# Minibinder mutations against a Bacteroidota DUF1579 protein

The target was a DUF1579 domain-containing protein from Bacteroidota.

Target sequence: MRIIVLIIIGLNFTFSAYTQEKTESVDQLNFMVGKWDGNGWILGKDRIKKHFSQSEIIQSKVKGRALIVNGLGYEIDSTGAITDREIHEAFGIISYNNERKTVTMISFSSMKGRMESDMMILGEKKLQWSFKDEKSGATIRFTEDFSKENKWSEIGEVSMDGENWHQFFEMNLSKQ

Starting binder: SKSEKIIKLAEEAIEALESGDKERAIDILVELADLDEDMQFVAYIAVPNFPPTTTKAIIKFLRKIIKENEEKLKE

All structures and mutation effects described here were predicted by computer, not measured.

## Helix 4 and the loop before it

The first candidate, F61L, changed a binder helix 4 residue that lay against target K135 and S136. It was predicted to bind better and became the reference. Leucine kept S136 and exchanged K135 for M160, suggesting that a smaller aliphatic side chain fitted beside the methionine more easily than a ring.

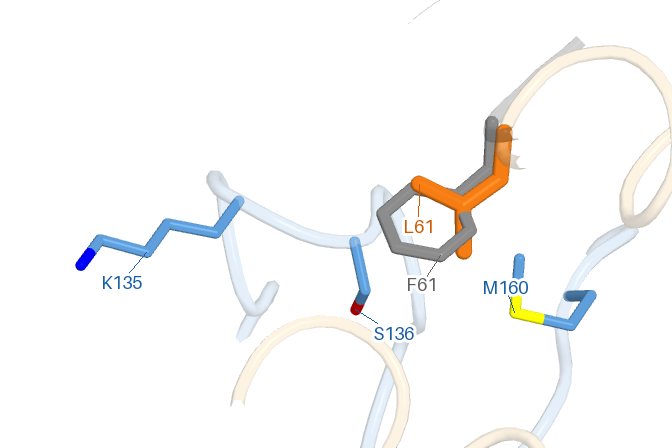
F61L with target K135, S136 and M160, showing the old side chain in gray, the new one in orange and the target's residues in blue. In every panel, a dashed line is a polar contact in that particular model; the text follows the consensus of the predictions, so the two can differ.

A57L/L61K/K64Y altered three helix 4 positions: A57 touched target M160, L61 touched S136 and M160, and K64 hydrogen-bonded to the K135 backbone. The candidate was predicted to bind far worse and was dropped. Its placement was too uncertain to read contacts. Crowding at 57, charge at 61 or a lost bond at 64 could each have contributed.

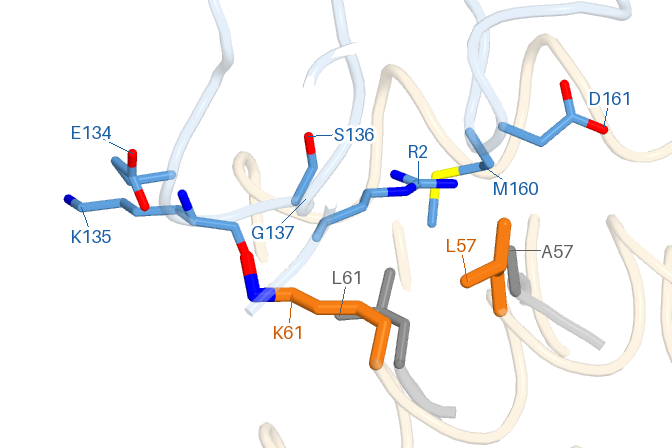
L61K and A57L with target R2, E134, K135, S136, G137, M160 and D161.

P51D replaced a binder loop proline resting on target N164. Predicted binding was worse, so proline stayed. Aspartate hydrogen-bonded to N164 but sat near target D161, where like charges probably repelled. Binder T53 also lost its hydrogen bonds to D161 and N164, and binder A46 its backbone bond to target R47.

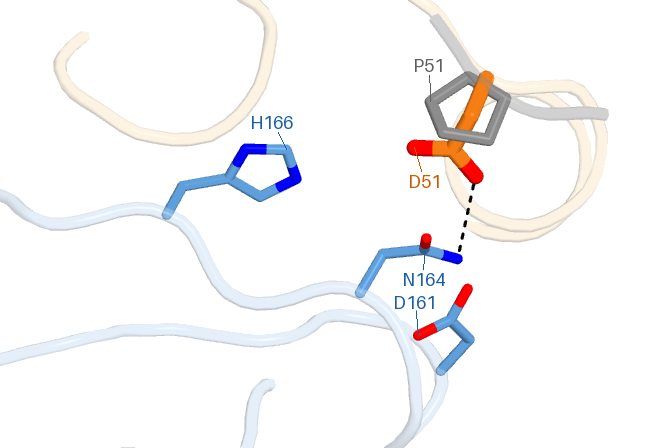
P51D with target D161, N164 and H166.

## Helices 2 and 3

In helix 3, V42I enlarged a side chain touching target M160. Predicted binding was about the same, and valine was retained. Isoleucine met the same methionine, apparently with little benefit from its extra carbon. Binder Y44 gained contact with target V158, while binder D34 lost its salt bridge to target K45.

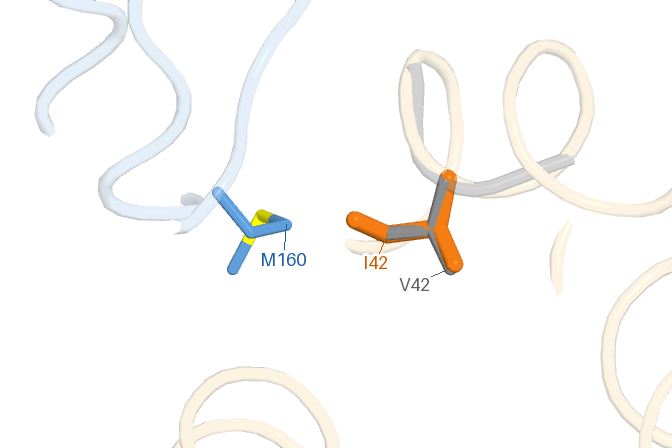
V42I with target M160.

I26L changed a helix 2 residue that only grazed target R47. This candidate was predicted to bind about as well as the reference and was not kept. Leucine and binder V30 both settled against R47, but binder I45 and L61 lost target M160, perhaps offsetting the gain.

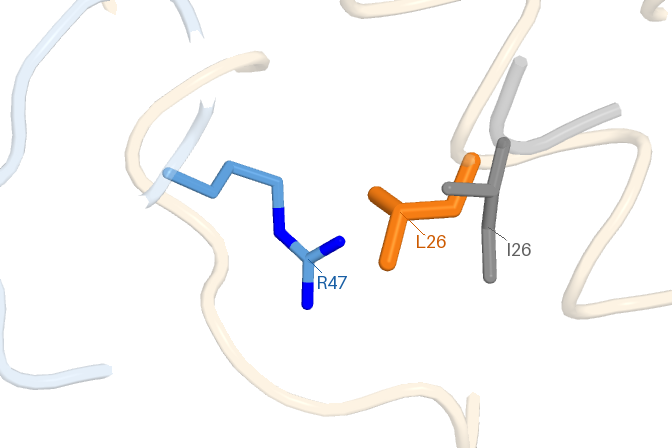
I26L with target R47.

I45T put a smaller, polar residue in helix 3, where isoleucine had contacted target V158, M160 and H166. It was predicted to bind better and became the reference. Threonine kept V158 and M160; binder V30 gained target R47 and binder Y44 gained V158, although the salt bridge to target K45 disappeared. Less bulk may have let neighboring side chains sit closer.

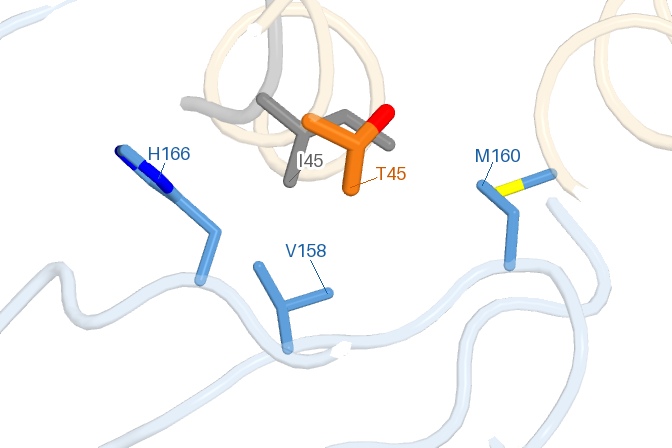
I45T with target V158, M160 and H166.

## Around target M160 and N164

V42L/A57G/L61F changed three binder residues touching target M160, with L61 also touching S136. Predicted binding was far worse, and the reference stood. No reliable binding arrangement emerged. Phenylalanine had already been less favorable at 61, and glycine tends to destabilize helices, but the individual effects could not be separated.

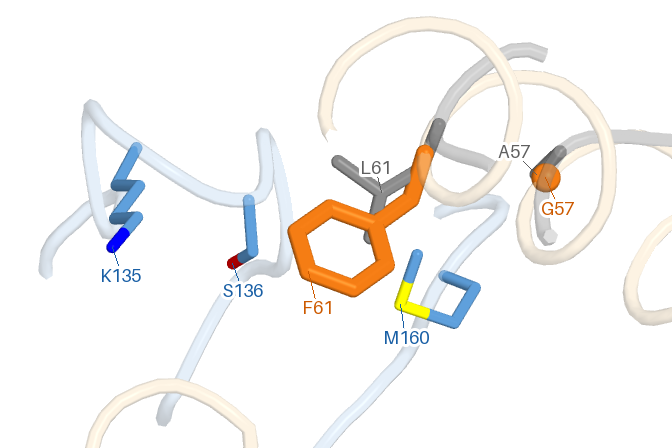
L61F and A57G with target K135, S136 and M160.

Next came V42N/P51K/L61I, at binder positions contacting target M160, N164 and the S136/M160 pair, respectively. The combination was predicted to bind worse and was set aside. N42 had no persistent target contact, K51 only brushed N164, and I61 lay against S136 and G137. Binder A57 gained target D161 and binder I58 gained M160, but V30 lost target R47 and K64 its bond to target K135. Removing nonpolar cover from M160 was one plausible cause.

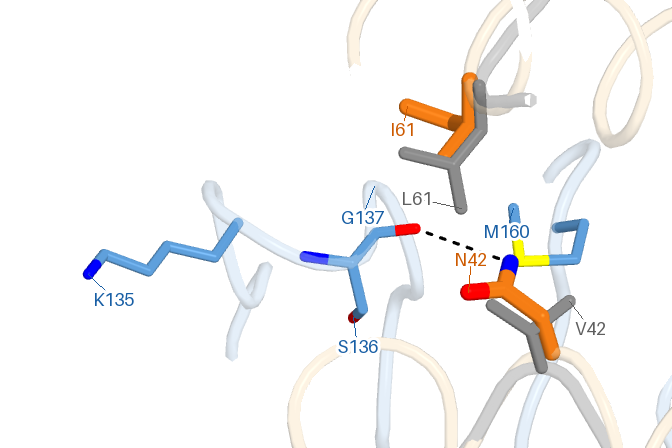
L61I and V42N with target K135, S136, G137 and M160.

L61I was then tried alone, replacing the leucine against target S136 and M160. Predicted binding was essentially unchanged, so leucine remained. Isoleucine kept both contacts and added G137; binder Q40 reached target K45, while binder K64 lost its hydrogen bond. Either aliphatic shape seemed acceptable, pointing to the other two mutations, or the combination, for the preceding decline.

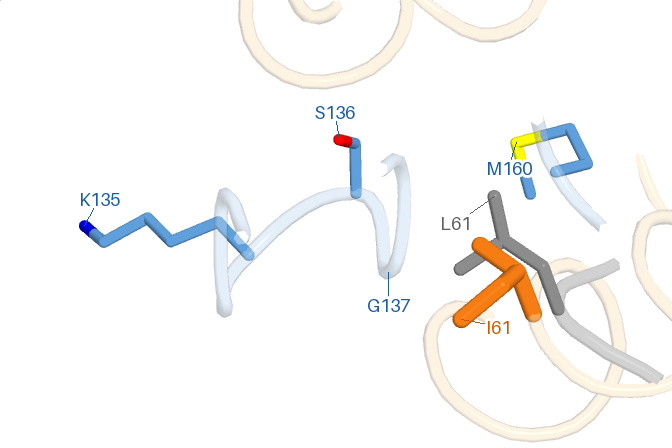
L61I with target K135, S136, G137 and M160.

P51S revisited the proline on target N164. It was predicted to bind much like the reference and was not adopted. Serine hydrogen-bonded to N164, as aspartate had, but without a charge. This supported the inference that aspartate had suffered from repulsion more than from the loss of proline.

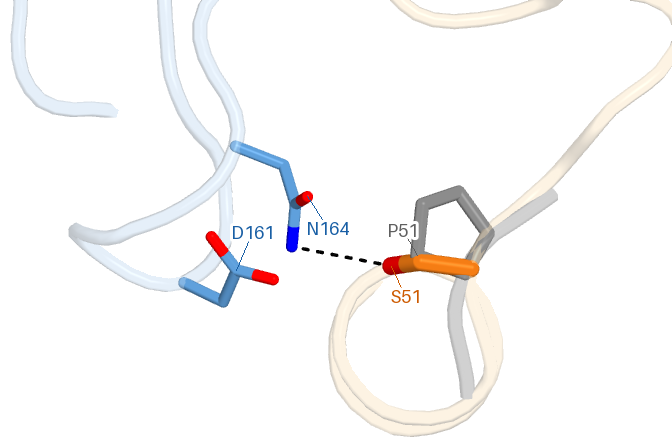
P51S with target D161 and N164.

T54E changed a helix 4 residue that hydrogen-bonded to target D161 through both backbone and side chain. The candidate was predicted to bind better and took over as the reference. Glutamate kept the backbone bond and reached target H166, lying against it and hydrogen-bonding to it. Its length probably let the charge find a partner beyond D161. Binder D34 regained its salt bridge to target K45, while binder T45 lost M160.

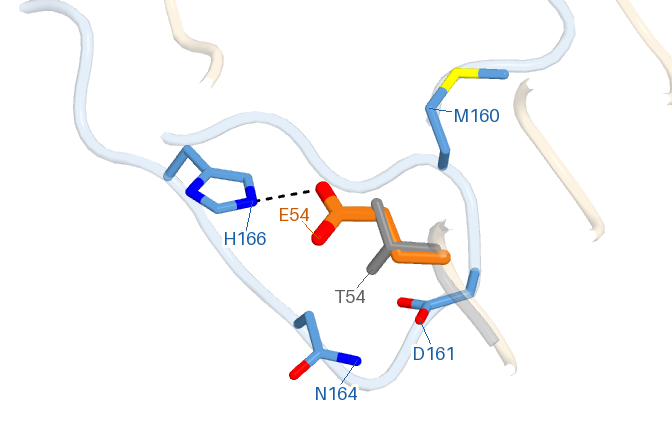
T54E with target M160, D161, N164 and H166.

## The target's charged loops and adjoining strands

V30A shortened a helix 2 side chain in light contact with target K45 and R47. Predicted binding was far worse, and valine stayed. Alanine still grazed K45 but no longer R47. So small a contact change did not explain the size of the decline; valine may also have supported the binder's own packing.

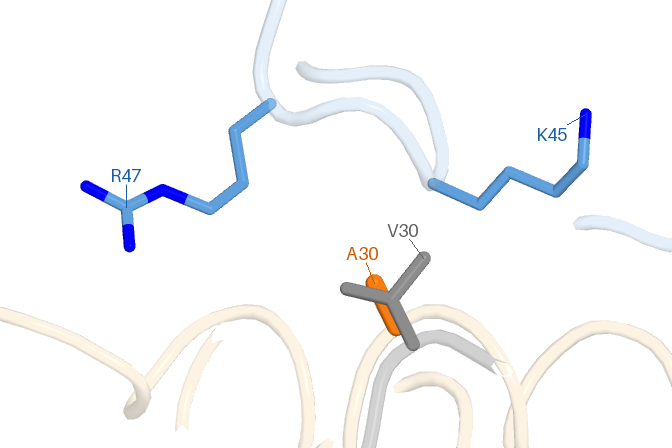
V30A with target K45 and R47.

T53S removed a methyl group from a helix 4 residue hydrogen-bonded to target D161 and N164. The predicted binding hardly moved, and threonine was kept. Serine preserved the D161 bond and contact, whereas the N164 bond and binder D34's salt bridge were lost. Those two interactions therefore seemed dispensable here.

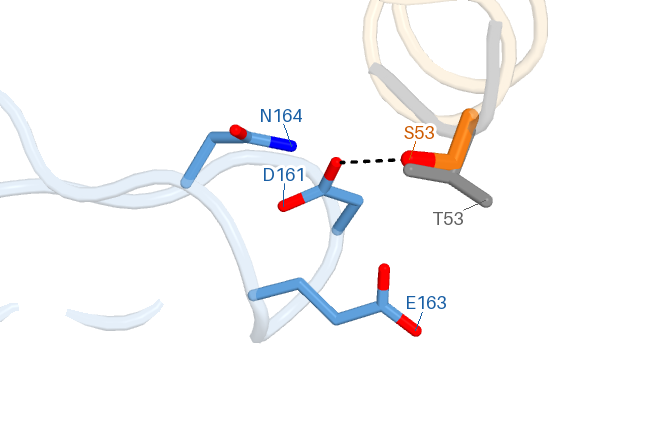
T53S with target D161, E163 and N164.

K64R exchanged basic side chains where the binder hydrogen-bonded to the target K135 backbone. It was predicted to bind far worse and was discarded. Arginine made the same bond, so the contacts left this result unexplained.

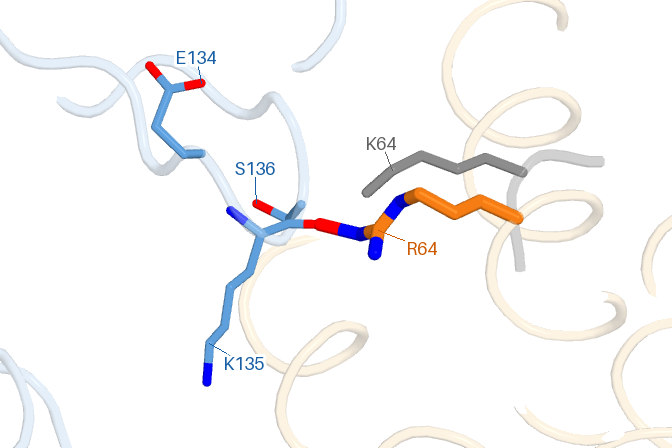
K64R with target E134, K135 and S136.

V30I/F41Y/Y44L spanned helices 2 and 3. In the reference, V30 brushed target K45 and R47, F41 lay against I140, V158 and F168, and Y44 touched G44 and K45. The candidate was predicted to bind better and became the reference. I30 added a light contact with target D46, Y41 exchanged F168 for D133 and A138, and L44 met L43 and F168. Together, Y41 and L44 may have covered the hydrophobic strands more fully, though no single mutation could be credited.

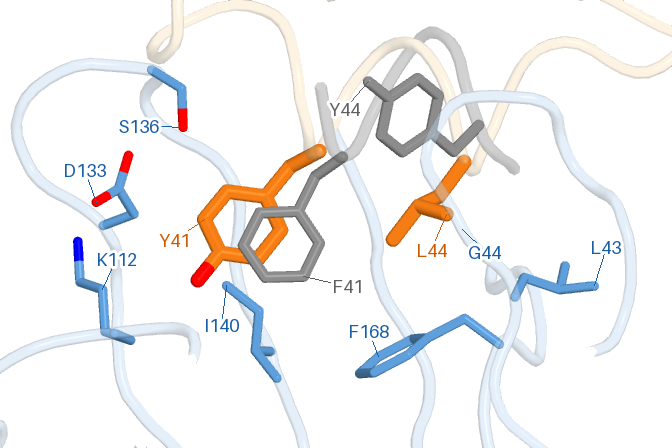
F41Y and Y44L with target L43, G44, K112, D133, S136, I140 and F168.

## What the predictions favored

The best design carried V30I/F41Y/Y44L/I45T/T54E/F61L. It was predicted to bind far better than the starting binder, with a confidently modelled interface.

Final binder: SKSEKIIKLAEEAIEALESGDKERAIDILIELADLDEDMQYVALTAVPNFPPTETKAIIKLLRKIIKENEEKLKE

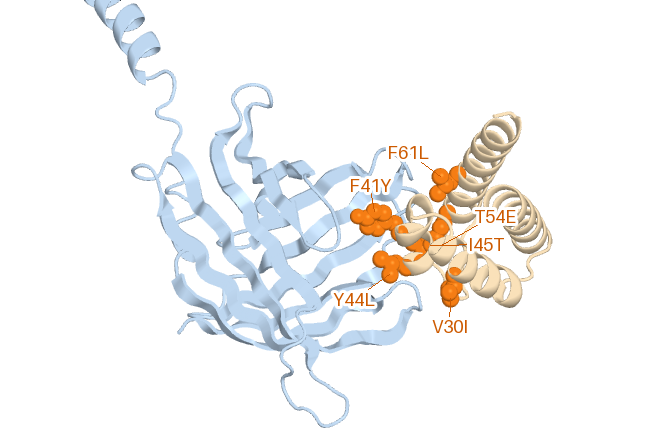
The final complex, with the target in pale blue, the binder in pale orange and side chains differing from the start as orange spheres.

The predictions favored nonpolar coverage of the target's strands: an aromatic residue at binder 41 against I140 and V158, paired with leucine at 44 against L43 and F168. Around target M160 and S136, they favored modest aliphatic side chains, with valine or isoleucine at binder 42, leucine or isoleucine at 61, and A57 and I58 completing the patch. Threonine was preferred to isoleucine at binder 45.

At the polar rim, they favored glutamate at binder 54 for target H166, threonine or serine at 53 for D161, proline or serine at 51 for N164, and lysine at 64 for the K135 backbone. Binder 30 did best with a branched hydrophobic residue. Binder A46 supplied a backbone bond to target R47, while D34's salt bridge to target K45 came and went without tracking the outcome.

The predictions argued against aspartate at binder 51, alanine at 30, arginine at 64 and, less strongly, phenylalanine at 61. All the candidates that changed several residues around target M160 at once were also predicted to bind worse.